The binder covers a patch on a DUF995 domain-containing protein from an unclassified Mesorhizobium. This surface joins a loop near the target's N-terminus, the short helix that follows it, and neighbouring strands, and it presents a mixture of nonpolar side chains, hydroxyl groups and aspartates. The binder is an 80-residue helical miniprotein that lays its first two helices across the patch. All structures and effects described here are predictions from a structural model, plausible but untested by experiment.

Target sequence: MTTLSTAGFDPLPNDALKTLIVGKVLHLGKGNSVATYFADGKYDSVGTKDHSTGTYAFEGDKVCVHFMAGPTRKGSWCGQIAMIGTDYWLIATNGDRWKVKSITPLAEPAPKPS

Starting binder sequence: PPLSPEAPEAQETIDFLIRMLSRQAAATGGGPASPVNAALLDILEIKVAEYVRLTKKNKSAKAKRKEYKKRLKELKKKFQ

Backbone model:
């Protein structure tokens, strides 16, 4: 195992990335970060002290979020989901990264229909 | 009839997921899937079903449909 420094950076291709996150809630490692990728292209995230909204789209093997309104942020962010070792990471182009702890379907667990 | 353009795309995704999940199973020794691996297994199942639907009328894809169903079953067993 002389190549542990290359233990696999395997970014999800476009189709897998889309299928994995569209209509899903991502639970991200740095504490309680939760990011929701609505099927209609809207984005919502709740971090420790932040709540951000916007829209998202895919650019190749990246998802890009454009923040529209939020108390803390404007601008955009792009990232990939990649397997590194046995873990999955959301990795921004600026180098920020979040371990992906779980991905759940956007819940409709409410007992009443809408 | 010719394959729809979505079938090769689904095939590429299936091939990628099989490779990644096989490496995960080998690296972890199998057993209950992690939450993300469970989500990826669900995606693999969805994509295999999509490939089967898209290629059902294509006789040349029959062997690949059988292969994908078999690989999905094997991976689900490895992560049980």
């Amino acid at each position: 195992m002389t190549t542990l420094s290359t233990a696999g950076f395997d970014p999800l291709p476009n189709d897998a990335l889309k299928t994995l996150i569209v209509g899903k809630v991502l639970h991200l490692g740095k504490g309680n970060s939760v990011a929701t990728y609505f099927a209609d292209g809207k984005y919502d995230s709740v971090g420790t002290k932040d709540h951000s909204t916007g829209t998202y789209a895919f650019e190749g093997d990246k998802v890009c979020v454009h923040f529209m309104a939020g108390p803390t942020r404007k601008g955009s962010w792009c990232g990939q989901i990649a397997m590194i070792g046995t873990d999955y990471w959301l990795i921004a182009t600026n180098g920020d990264r979040w371990k992906v702890k779980s991905i759940t379907p956007l819940a409709e667990p409410a007992p009443k229909p809408s | 009839p010719p394959l729809s353009p979505e079938a090769p795309e689904a095939q590429e995704t299936i091939d990628f997921l099989i490779r990644m999940l096989s490496r995960q199973a080998a690296a972890t020794g199998g057993g209950p899937a992690s939450p993300v691996n469970a989500a990826l297994l669900d995606i693999l199942e969805i994509k295999v079903a999509e490939y089967v639907r898209l290629t059902k009328k294509n006789k040349s894809a029959k062997a690949k449909r059988k292969e994908y169903k078999k690989r999905l079953k094997e991976l689900k067993k490895k992560f049980q």

Each mutant is compared with the template, meaning the best design so far, which at first is the starting binder. A mutation is carried forward only when its mutant becomes the template.

The V36S mutant is predicted to bind much more weakly. In the template, Val36 of the binder's second helix rests against the target's Tyr88, Val100 and Ser102. With serine there, the model cannot place the binder reliably, so there are no new contacts to inspect. Serine is smaller and polar, and the likely cost is the loss of a close nonpolar fit against the tyrosine ring and the target's valine.

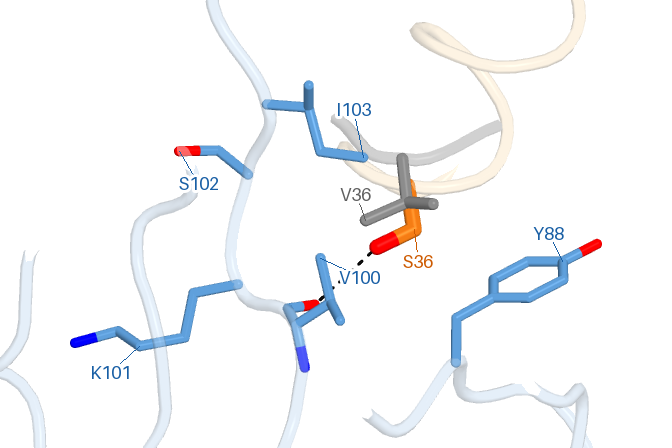
V36S beside target Tyr88, Val100 and Ser102, with the old side chain in gray, the new one in orange and target residues in blue. These views use one predicted model apiece and draw its polar contacts as dashes; a bond that most other predictions lack is treated as absent in the text.

With T13Q+A39R+L40V, predicted binding is much weaker. The binder's Thr13, in the first helix, had hydrogen bonded to target Asp15 and touched target Ala16. In the second helix, Ala39 had grazed target Leu20, while Leu40 lay against target Leu20 and Tyr88. The mutant has no dependable bound arrangement. A longer polar side chain, a bulky charge and a shortened hydrophobic side chain could each do harm, and their effects cannot be separated here.

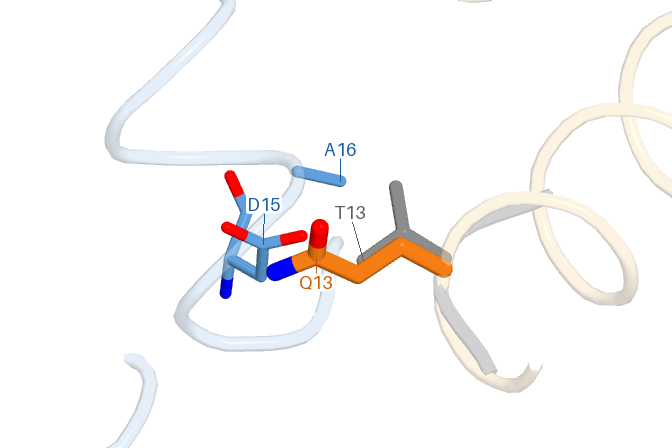
T13Q near target Asp15 and Ala16, with the mutant laid onto the template's pose.

M20K is predicted to weaken binding greatly. Met20, on the binder's first helix, lies against the target's Met83 and Tyr88, and the lysine mutant no longer settles into a clear position. The two side chains are both long and flexible, but lysine ends in a charge. Putting that charge between nonpolar surfaces probably strips it of water without adequate compensation.

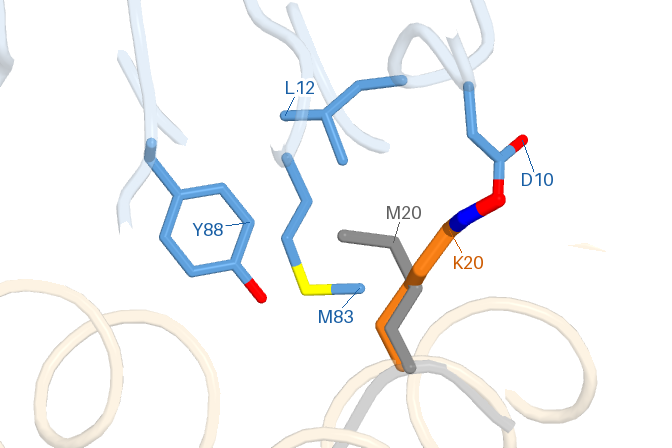
M20K with target Asp10, Leu12, Met83 and Tyr88.

Q24V leaves predicted binding about the same, and the template stays. The binder's Gln24, farther along the first helix, touches target Met83, Thr86 and Tyr88 and hydrogen bonds to the backbone of Thr86. Valine loses that bond and only brushes Met83 and Tyr88. These contacts apparently contribute little overall, perhaps because a glutamine can hydrogen bond to water nearly as well as to the target.

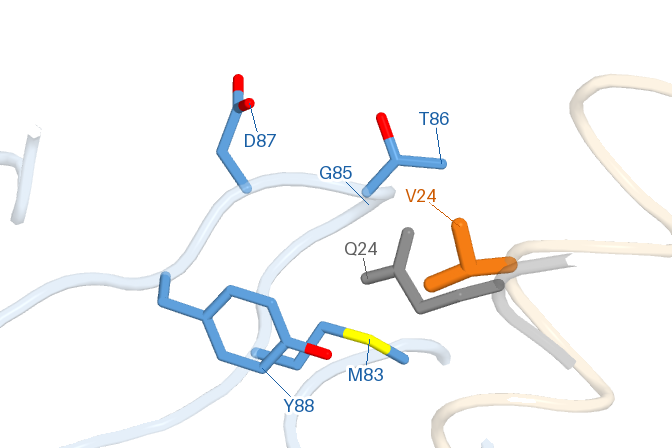
Q24V near target Met83, Thr86 and Tyr88.

The K47Y mutant is predicted to bind more weakly. Lys47, on the binder's second helix, forms a salt bridge with target Asp15. Tyrosine instead touches target Asp15 and Thr19, hydrogen bonding to the backbone of the former and also to the latter. The extra contacts do not seem to repay the lost charge pair. The binder's Glu9 also lies near this aspartate, so a positive charge may be especially useful in offsetting their repulsion.

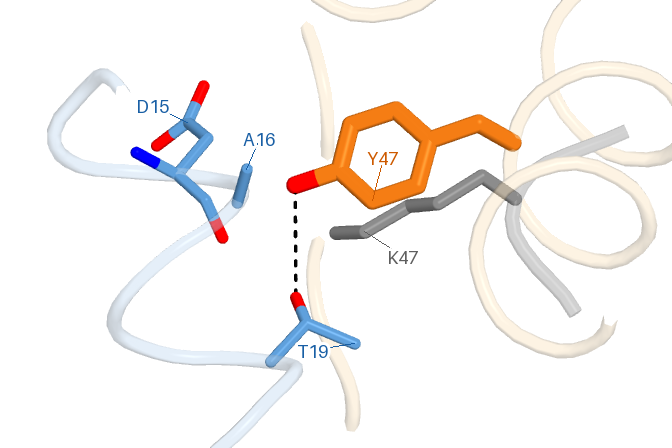
K47Y beside target Asp15, Ala16 and Thr19.

For R23K, predicted binding is essentially unchanged, and the mutation is not kept. The binder's Arg23, in the first helix, makes a salt bridge with target Asp10 and leans on target Met83. Lysine does both as well, which suggests that either long, positively charged side chain serves here.

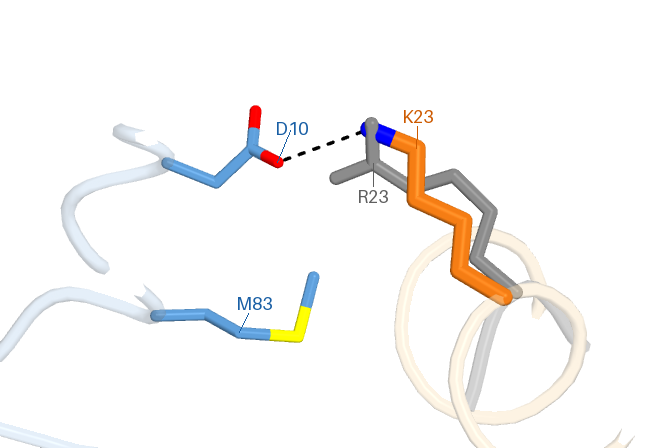
R23K with target Asp10 and Met83.

P1S+A10T+N37S is predicted to bind more tightly and becomes the template. Binder positions 1, at the N-terminus, and 10, in the first helix, have no lasting contact with the target before or after. In the second helix, Ser37 keeps the hydrogen bond that Asn37 made to target Tyr88. Two contacts appear elsewhere: binder Thr28 meets target Thr86, and binder Leu40 reaches target Leu12. The shorter serine may let the helices sit closer, but the gain belongs to the three mutations together.

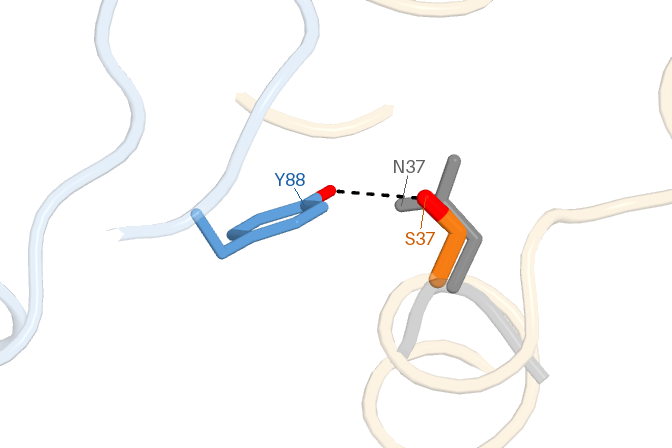
N37S beside target Tyr88.

Made on this new template, V36S is again predicted to bind much more weakly. The binder's Val36 still sits against target Tyr88, Val100 and Ser102, and serine again leaves the binder's placement uncertain. Seeing the same result in two backgrounds strengthens the inference that this small nonpolar contact matters.

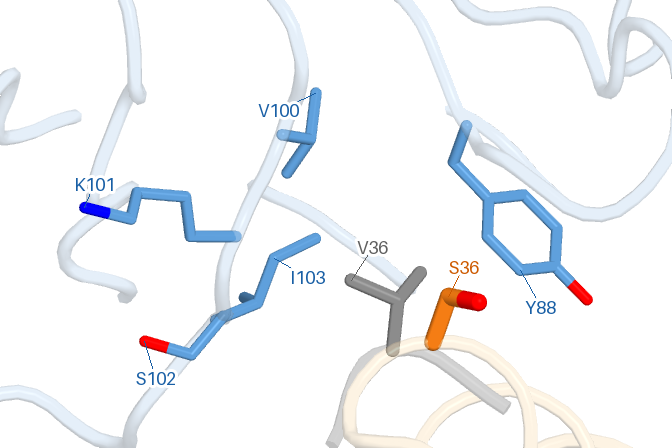
V36S near target Tyr88, Val100 and Ser102, with the mutant laid onto the template's pose.

V36I also gives much weaker predicted binding. Isoleucine keeps the valine's contacts with target Tyr88 and Val100 but touches Ile103 in place of Ser102. Across the interface, binder Met20 gains a contact with target Asp10, and binder Thr13 loses its contact with target Ala16. One extra carbon may therefore be enough to shift the whole binder. Taken with the serine mutants, this suggests that the site selects for size as well as nonpolar character.

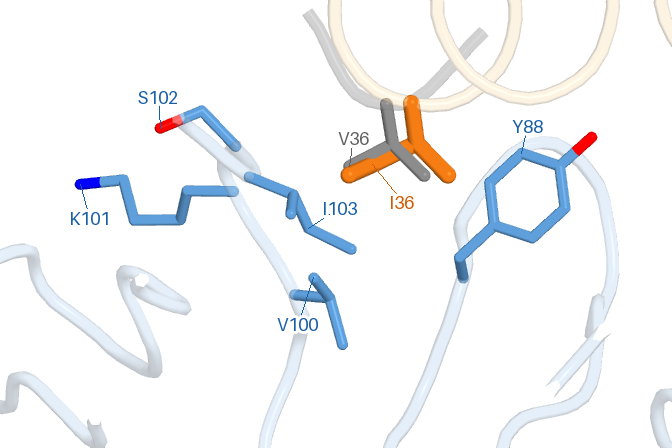
V36I with target Tyr88, Val100, Ser102 and Ile103.

The L21V mutant is predicted to bind much more weakly. Leu21, in the binder's first helix, makes only glancing contact with target Tyr88. Valine makes none that persists, and the contact between binder Thr28 and target Thr86 disappears too. These small losses hardly explain so large an effect. Valine branches close to the backbone and is less comfortable in a helix than leucine, so it may disturb the binder's own shape.

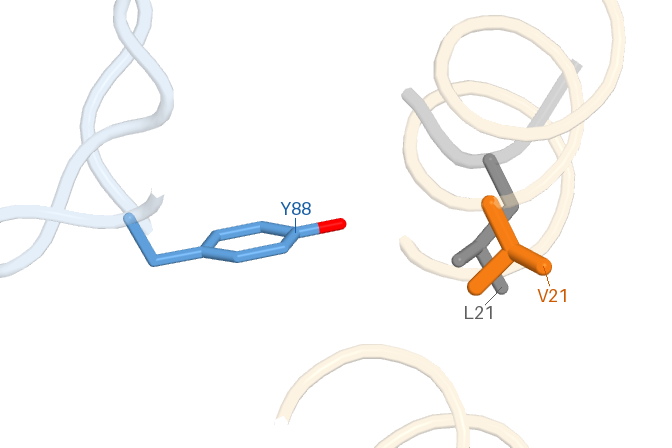
L21V near target Tyr88.

Predicted binding is far weaker for F16E+A39V+L40F. The binder's Phe16, in the first helix, had covered target Asp10, Pro11, Leu12 and Pro13. Binder Ala39 had just reached target Leu20, and binder Leu40 had nestled among target Leu12, Leu20 and Tyr88. The model finds no convincing complex for the mutant. Glutamate replaces a broad nonpolar ring with a negative charge near an aspartate, while the other two mutations add bulk. Any of these could contribute.

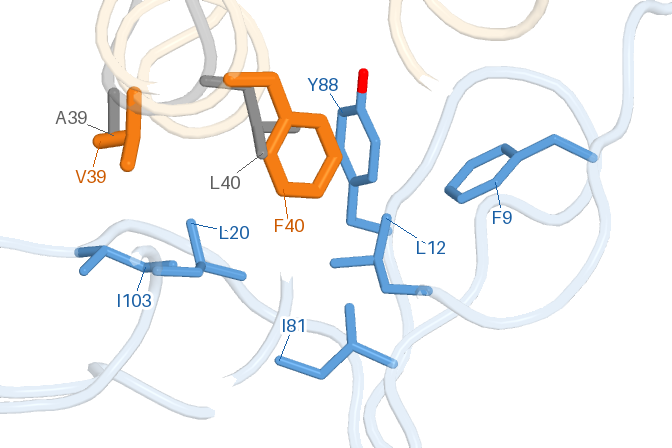
L40F and A39V among target residues including Leu12, Leu20 and Tyr88.

M20Y+V36S+K64E is likewise predicted to bind much more weakly. In the template, binder Met20 contacts target Leu12, Met83 and Tyr88, binder Val36 occupies its site by target Val100, and Lys64 on the binder's third helix has no regular partner on the target. The mutant cannot be positioned with confidence. Since V36S alone has this effect, the result says little about tyrosine at 20 or glutamate at 64.

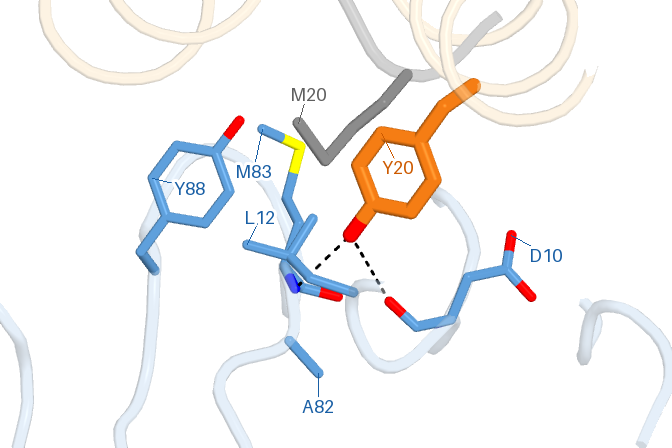
M20Y with nearby target residues including Leu12, Met83 and Tyr88.

On its own, L40F is predicted to weaken binding sharply. The binder's Leu40 fits among target Leu12, Leu20 and Tyr88, whereas the phenylalanine mutant has no well-defined binding position. Both side chains are hydrophobic, so shape is the likely problem, with the rigid ring unable to fit where leucine does. This mutation could account for the F16E+A39V+L40F result by itself, leaving the effects of its two companions unknown.

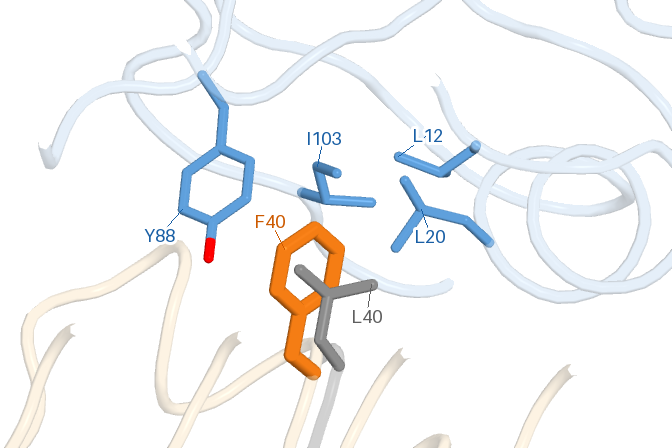
L40F among target Leu12, Leu20, Tyr88 and Ile103.

The T13S mutant is predicted to bind more weakly. The binder's Thr13 hydrogen bonds to target Asp15 and touches both Asp15 and Ala16. Serine keeps the interactions with Asp15 but trades the packing against Ala16 for a hydrogen bond to its backbone. Serine is threonine without the methyl group, so that group's nonpolar contact seems to be worth more than the added bond.

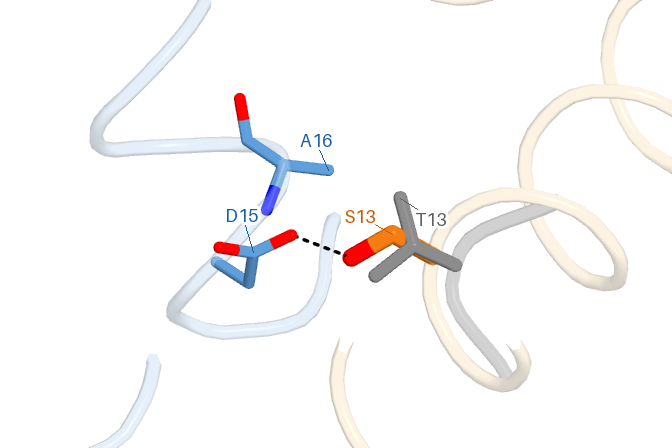
T13S beside target Asp15 and Ala16.

With T13N, the binder is predicted to bind much more weakly. Threonine's contacts with target Asp15 and Ala16 give way to a complex too uncertain to interpret. Asparagine can donate hydrogen bonds, but its amide is bulkier and reaches farther than a hydroxyl. Together with the serine result, this suggests a tight site suited to a short hydroxyl side chain bearing a methyl group.

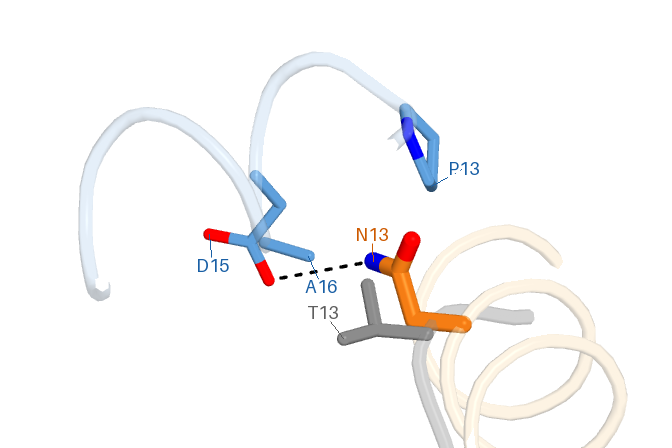
T13N near target Pro13, Asp15 and Ala16.

I46E is predicted to bind more tightly, and this mutant becomes the template. Ile46, on the binder's second helix, has no persistent contact with the target, and glutamate only skims target Thr19. So light a touch does not readily explain the gain. A charged side chain may simply suit this peripheral position better than a hydrophobic one.

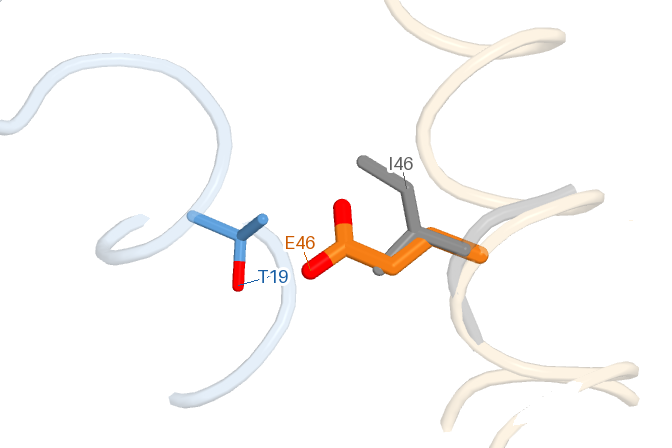
I46E near target Thr19.

Predicted binding is tighter with S60A, which is carried into the template. Position 60 is in the binder's third helix, and neither serine nor alanine there engages the target, so contacts offer no explanation. Alanine favors helices more than serine does and may steady the binder's fold.

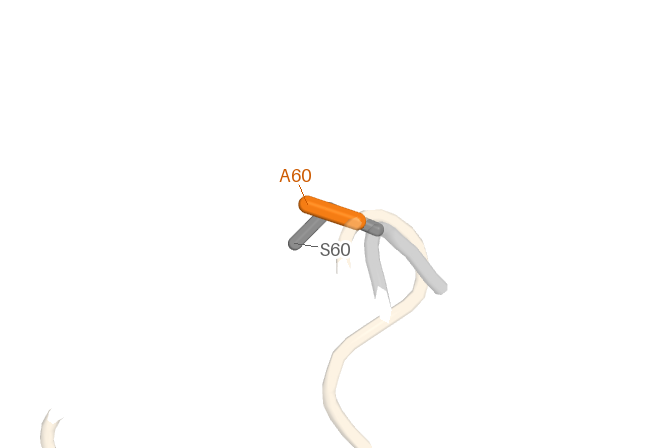
S60A in the binder, with no target residue close enough to be drawn.

The E9Q+R19N+P35I mutant is predicted to bind much more weakly. In the binder's first helix, Glu9 had touched target Asp15 despite their like charges, and Arg19 had formed a salt bridge with target Asp10. Neither replacement holds a contact. In the second helix, Pro35 had rested on target Ser102, while isoleucine only brushes target Ile103. Elsewhere, binder Val36 exchanges target Val100 for Ile103, binder Thr13 loses target Ala16, and binder Gln24 gains packing and a hydrogen bond with target Tyr88. The shifts at 13 and 36 recall V36I and suggest a reseated binder, though no single mutation can be blamed.

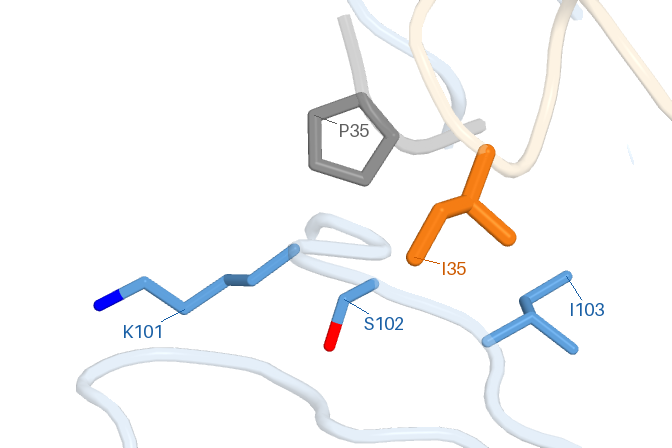
P35I near target Lys101, Ser102 and Ile103.

The best design overall carries P1S+A10T+N37S+I46E+S60A. It is predicted to bind much more tightly than the starting binder, and its interface is modelled with confidence.

Final binder sequence: SPLSPEAPETQETIDFLIRMLSRQAAATGGGPASPVSAALLDILEEKVAEYVRLTKKNKAAKAKRKEYKKRLKELKKKFQ

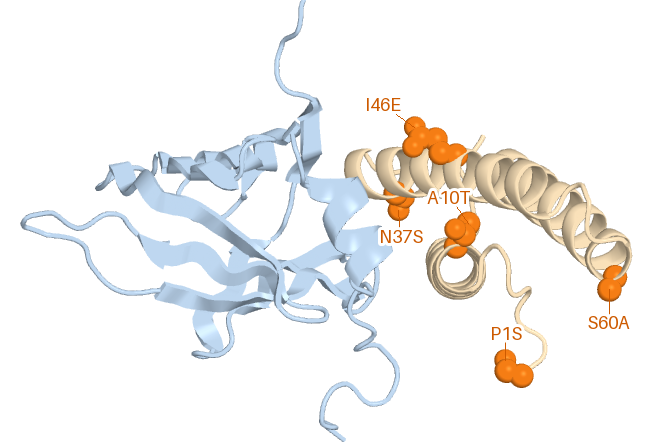
The whole final complex, with the target in pale blue, the binder in pale orange and the side chains that differ from the start as orange spheres.

Against this target, the predictions favor a closely fitted nonpolar core. That means valine at binder position 36 against target Tyr88 and Val100, leucine at 40 among target Leu12, Leu20 and Tyr88, and methionine at 20 against target Leu12, Met83 and Tyr88, with Leu21 retained alongside. Binder Phe16 covers the target's loop and binder Ile43 meets target Thr19 and Leu20, although neither is tested alone.

Around that core, the predictions favor threonine at binder position 13 and lysine at 47, both facing target Asp15. The best design also keeps Arg19 paired with target Asp10 and has Ser37 hydrogen bonded to target Tyr88. Binder positions 23 and 24 tolerate the substitutions tried, and the predicted gains from Glu46 and Ala60 come with little or no target contact. The changes to avoid are a charge at binder position 20, a polar or larger side chain at 36, a ring at 40, valine at 21, and trading Thr13 or Lys47 for a residue that merely offers more hydrogen bonds.